Nanobody variants against glycine cleavage system H protein

Target, glycine cleavage system H protein from Gammaproteobacteria: MSNLPPQLRYTESHSWVIFEDDVLLVGITDYAQNALGDIVFVESPEDGMHYQQGQQIGMIESVKTGSDIYAPVTGKVVDVNEALINSPELINEDPYSAWIYKILPASKVEIEQLLTAKDYLNLINKN

Starting nanobody, numbered sequentially along the chain: QVQLQESGGGLVQAGGSLRLSCAVSGIIISLFHMYWYRQAPGKQRELVAIISTRGNIGYADSAKGRFTISRDNTKNTVYLQMDNLKPEDTAVYYCNARIGDDRYWGQGTQVTVSS

This is the structural model for those sequences.
């Protein structure tokens, strides 16, 4: 059973999201990092670029497989976690501390539609 | 039809160097993430290096500081320069392209590092 902090919001593409200081911090869930295995490369979105909700925004590669990551909301990327350039394994160690990027959301409506921890738990248990 | 063909493998003494090449046809390599994997006998295939569409580069820990991935877009070719080779680098090395959810592999090239 994956660790799912109740204060976070989640996406069907296995991102977690938290609202802090008018921006969203975004990473991948414990479920996703377990499925990937040992992570060796993270390609973050470009700082300063705009993305539509659901648009491919980056990707993660592990020793065995890779996965694309998708924007949880429409918005502008305002920061990327440069520690992940040299230390992508931080995501394996603590996925909920290893945020990948910060995005300034265009709208509160999209945030309010994100999954709660309970809804996300139901999603991953059906798979 | 996407085709990847590796070359440049062989037998080398420990401490030596090899340069692998991956000639690609059927796609324009600058538009896709390109990869080197390897598989030693009895082991799972593992990622060695990646060069992304944006030119960002990643290495597995076993390759950092010794291996260099690069590409020549005019020749549609990806390279892996391998320096300071060790016996544990002995493996079949594969070039790979990821296109959507599909992966395309070459036939591989054998690298054997003797002590």

Every structure and binding outcome described here was computed, not measured.

The first variant was R54K/G58T, in the binder's CDR2. Arg54 formed salt bridges with target Glu43 and Glu46 and hydrogen-bonded to the backbone of target Ser44, while Gly58 only grazed target Phe41. It seemed from the prediction that the pair was unfavorable to binding. No reliable pose emerged. Lysine keeps the charge but lacks arginine's broad hydrogen-bonding group, which may have mattered, although the threonine could also have contributed. The starting design remained the baseline.

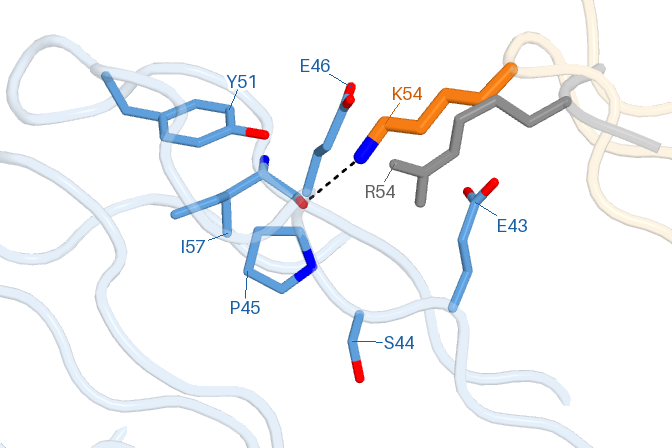
R54K near target Glu43, Ser44 and Glu46, with the old side chain gray, the new one orange and target residues blue. These views use one predicted model apiece and draw its polar contacts as dashes; the text goes by what most predictions agree on, which may be fewer bonds.

R103Q changed a CDR3 arginine that formed a salt bridge with target Glu61. The computed annotation was affinity-reducing, and the edit was dropped. The variant could not be placed with confidence. Glutamine is shorter and neutral, so it may have lacked the reach or charge suited to this acidic surface.

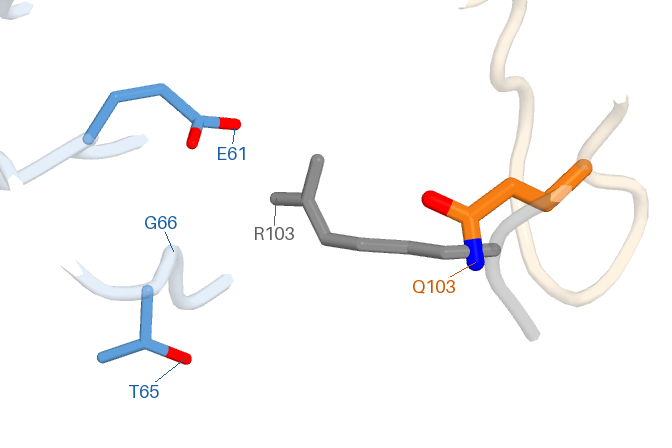
R103Q with target Glu61, Thr65 and Gly66.

I50M/G58Y edited CDR2, where Ile50 lay against target Phe41, Met59 and Glu61, and Gly58 hardly reached Phe41. There was reason to expect stronger binding, and this variant became the baseline. Met50 kept the packing on Phe41 and Met59, and Tyr58 covered target Val40 and Phe41. A flexible methionine and an added ring plausibly fitted this hydrophobic stretch of strand better, though their contributions were not separated.

Other contacts shifted too. Binder His33 gained a hydrogen bond to target Asp68, and Arg98 packed on target Gly66. Arg54 gained a bond to the backbone of target Ile57 but lost its Glu46 salt bridge, and framework Leu47 lost a backbone hydrogen bond with target Val63.

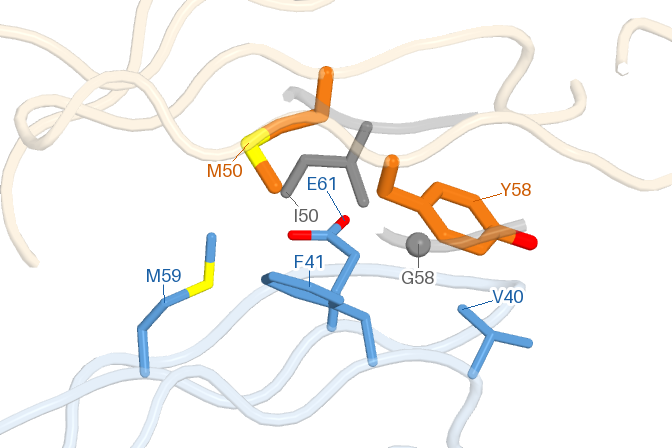
I50M/G58Y with target Val40, Phe41, Met59 and Glu61.

In R54T/Y58M, the outgoing arginine paired with target Glu43 and bonded to the backbone of target Ser44 and Ile57, and the tyrosine rested on target Val40 and Phe41. The edits were predicted to make the binder bind much worse and were not kept. No dependable pose was found. Threonine has neither arginine's length nor its charge, and methionine offers no flat ring, so either edit could have been responsible.

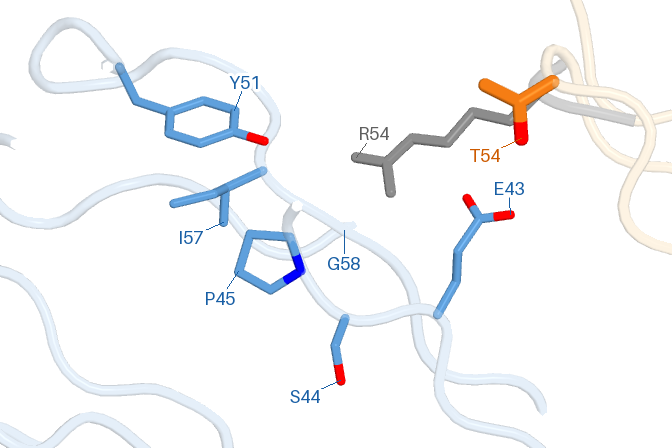
R54T near target Glu43, Ser44 and Ile57, with the variant laid onto the baseline's pose.

R54S/R98Y replaced arginines in CDR2 and CDR3. Arg54 held target Glu43 and the nearby backbone, while Arg98 lay along target Gly66 and Ser67 and formed a salt bridge with Asp68. Predicted binding trailed far behind that of the baseline, which stayed in place. The variant's position on the target was unresolved. Removing positive charge opposite both carboxylates was a likely cause.

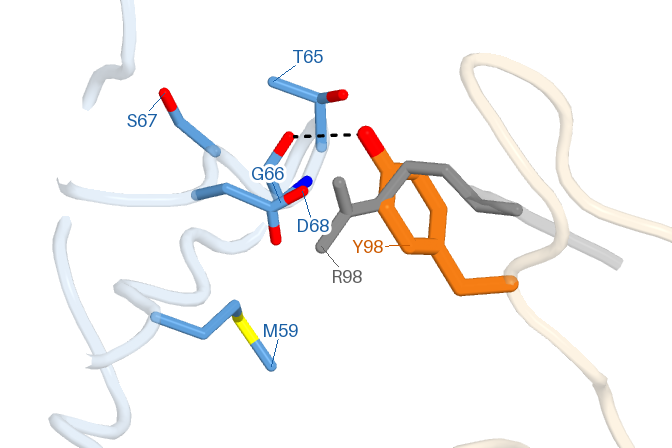
R98Y with target Gly66, Ser67 and Asp68.

H33W/Y35W altered CDR1. His33 packed on target Met59 and hydrogen-bonded to Asp68, and Tyr35 both packed on and hydrogen-bonded to target Glu61. The pair appeared highly unfavorable to modelled binding and was discarded. There was no trustworthy complex to inspect, but the bulky indoles may have crowded the strands or misplaced the donors that the acidic side chains needed.

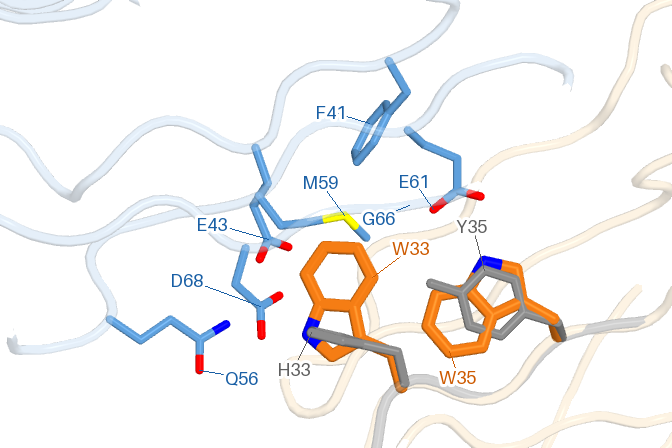
H33W/Y35W near target Met59, Glu61 and Asp68, with the variant laid onto the baseline's pose.

R54S was then made alone, at the arginine linking target Glu43 with the backbone of Ser44 and Ile57. Its computed annotation was strongly affinity-reducing, so Arg54 stayed. No convincing pose formed. This edit was enough by itself to cause a large loss. Together with the lysine and threonine variants, it suggested that the site favored a long, charged group able to donate hydrogen bonds in several directions.

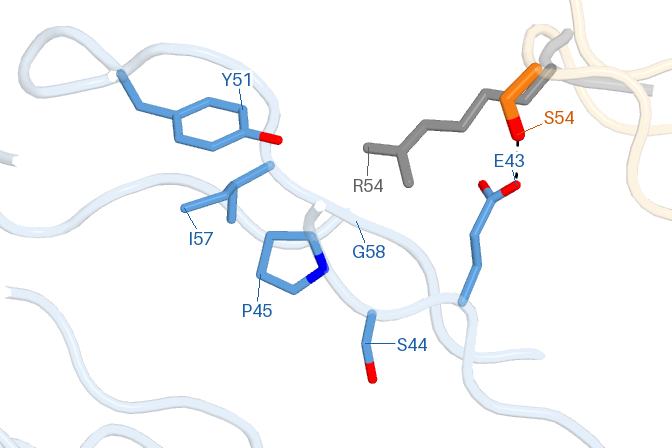
R54S with target Glu43, Ser44 and Ile57.

M50Y changed the CDR2 methionine that sat against target Phe41 and Met59. Binding was expected to become much weaker, and the edit was set aside. The model did not settle on a complex. Since both isoleucine and methionine had been accommodated here, the space probably suited an aliphatic chain better than a large, rigid ring with a polar tip.

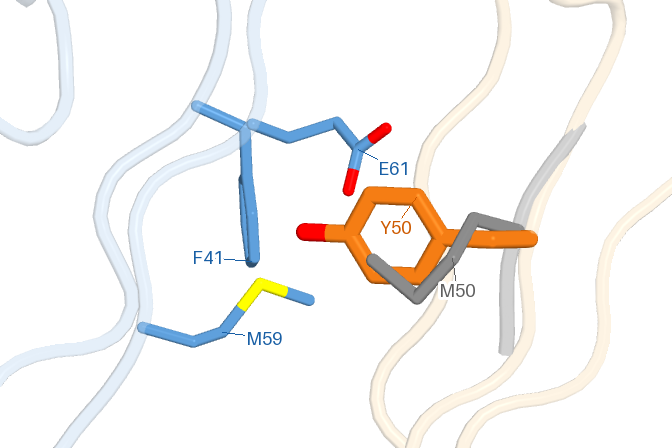
M50Y near target Phe41, Met59 and Glu61, with the variant laid onto the baseline's pose.

I28T/R98K combined an edit at CDR1 Ile28, which had no consistent target contact, with one at Arg98, which touched target Gly66 and Ser67 and paired with Asp68. The binder was predicted to bind much worse, leaving the baseline unchanged. Its pose was uncertain. Lysine, like tyrosine before it, may have failed to reproduce arginine's geometry at Asp68, but an effect of Thr28 on the loop could not be excluded.

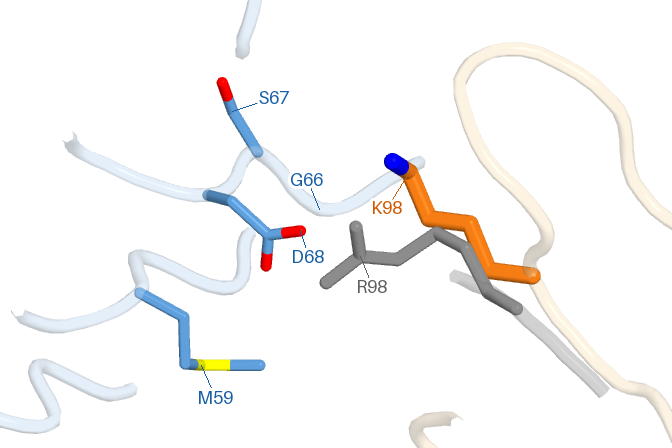
R98K with target Gly66, Ser67 and Asp68.

I57T edited the binder's CDR2 Ile57, which only brushed target Phe41. Modelled binding by this variant fell behind that of the baseline, and isoleucine was retained. No reliable pose was obtained, and so marginal a contact did not explain the loss.

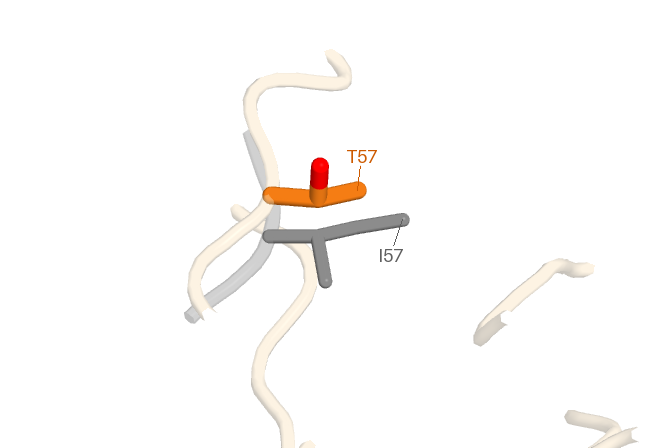
I57T, with no target residue close enough to be drawn.

R103Y replaced the CDR3 arginine, which in this baseline hydrogen-bonded to target Thr65. It seemed to be very unfavorable to predicted binding and was not carried forward. The variant could not be positioned with confidence. Tyrosine and the earlier glutamine can both form hydrogen bonds, so arginine's charge or reach was probably what they lacked.

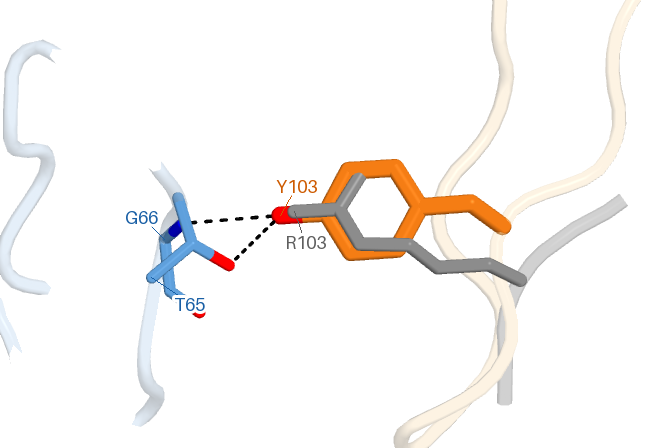
R103Y with target Thr65 and Gly66.

S52G/N56Y changed CDR2 residues that each hydrogen-bonded to target Glu43, with Asn56 also packing against it. The predicted annotation was strongly affinity-reducing, and neither edit was kept. No credible complex resulted. Glycine removed a hydroxyl and tyrosine added bulk, either of which might have disrupted the donors gathered around that carboxylate.

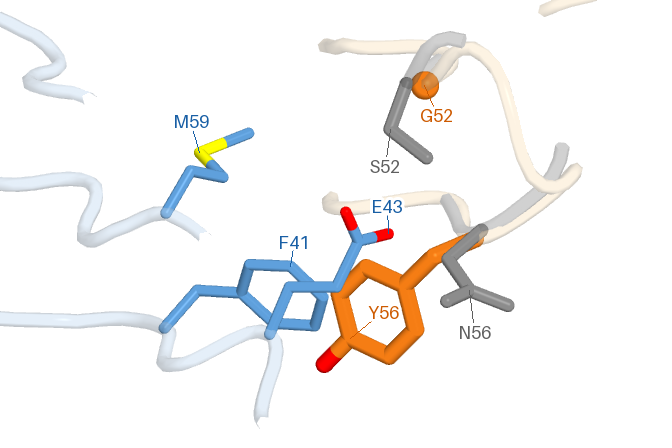
S52G/N56Y near target Phe41, Glu43 and Met59, with the variant laid onto the baseline's pose.

In H33T/N56L, the original histidine touched target Met59 and bonded to Asp68, and the asparagine bonded to target Glu43. There was reason to expect much weaker binding, so the baseline stood. The pose again remained undetermined. Leucine's side chain cannot donate a hydrogen bond, and threonine may have been too short to span Met59 and Asp68. The variant did not distinguish these possibilities.

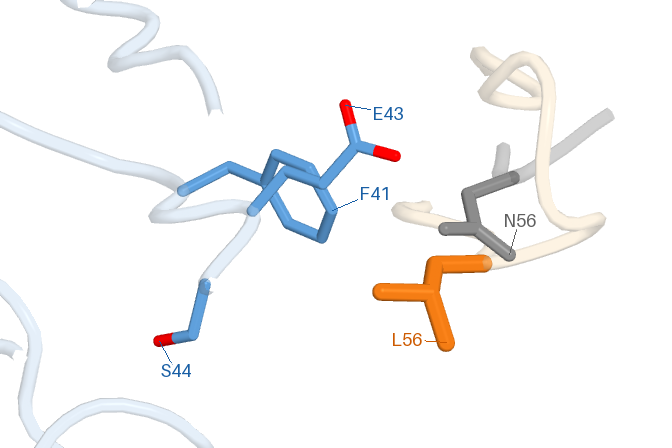
N56L with target Phe41, Glu43 and Ser44.

N56S was a single edit at the same CDR2 asparagine, which packed on and hydrogen-bonded to target Glu43. It was computed to make the binder bind better, and the variant became the baseline. Ser56 kept both interactions and also packed on target Phe41, while Arg54 lost its bond to the backbone of target Ile57. A compact donor probably let the loop sit closer while still satisfying Glu43, consistent with the losses in the variants carrying tyrosine or leucine here.

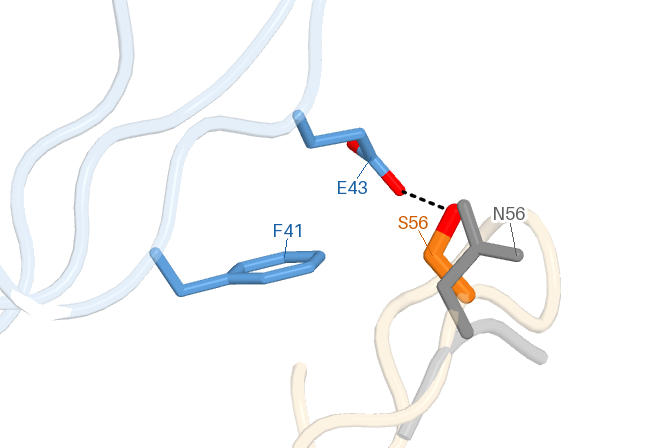
N56S with target Phe41 and Glu43.

Y35H changed the CDR1 tyrosine that lay against target Glu61 and hydrogen-bonded to it. Predicted binding far surpassed that of the baseline, and the edit was kept. His35 preserved the hydrogen bond without the packing. In the framework, Tyr37 now packed on target Lys64, and Leu47 regained its packing and backbone hydrogen bond with target Val63. The smaller ring may have let the framework approach this target loop, which also fitted the poor showing of the variant with tryptophan here.

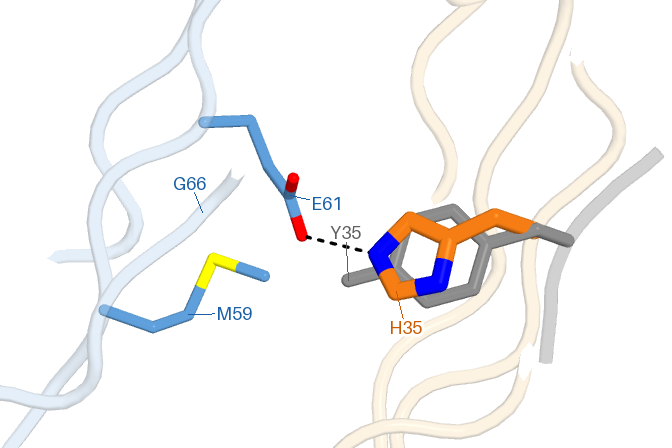
Y35H with target Met59, Glu61 and Gly66.

The best design overall carried Y35H/I50M/N56S/G58Y. It had a confidently modelled interface and was predicted to bind far better than the start.

Final nanobody: QVQLQESGGGLVQAGGSLRLSCAVSGIIISLFHMHWYRQAPGKQRELVAMISTRGSIYYADSAKGRFTISRDNTKNTVYLQMDNLKPEDTAVYYCNARIGDDRYWGQGTQVTVSS

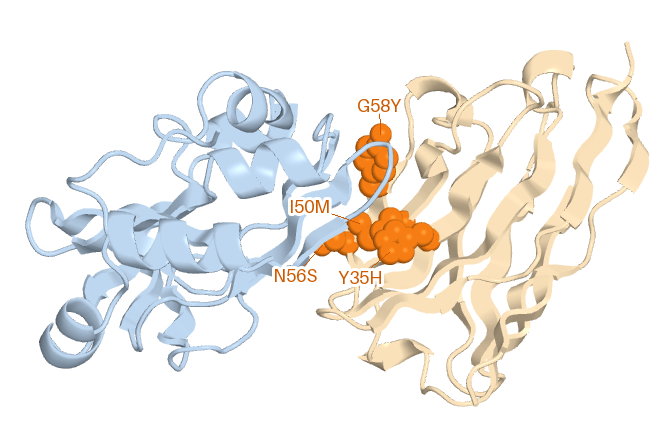
The final complex, with the target pale blue, the binder pale orange and side chains that differ from the start as orange spheres.

On this target, the predictions favored hydrophobic cover for Val40, Phe41 and Met59, provided by a flexible aliphatic chain at binder position 50 and an aromatic ring at 58. They also favored well-fitted donors for the target's acidic residues. Glu43 was served by binder Arg54 and the small hydroxyls of Ser52 and Ser56, Glu61 by His35 and Arg98, and Asp68 by His33, Arg98 and the backbone of Gly100. The target loop from Val63 to Thr65 was met by binder Leu47, Tyr37 and Arg103.

The predictions argued against giving up Arg54 or Arg103, placing tyrosine at 50, or exchanging binder Ile57 for threonine. Replacing His33, Ser52 or Arg98, using lysine for arginine, and putting tryptophan at 35 or tyrosine or leucine at 56 were also disfavored, though only within paired edits. At binder positions 35 and 56, the preferred side chain was a smaller one that kept its hydrogen bond.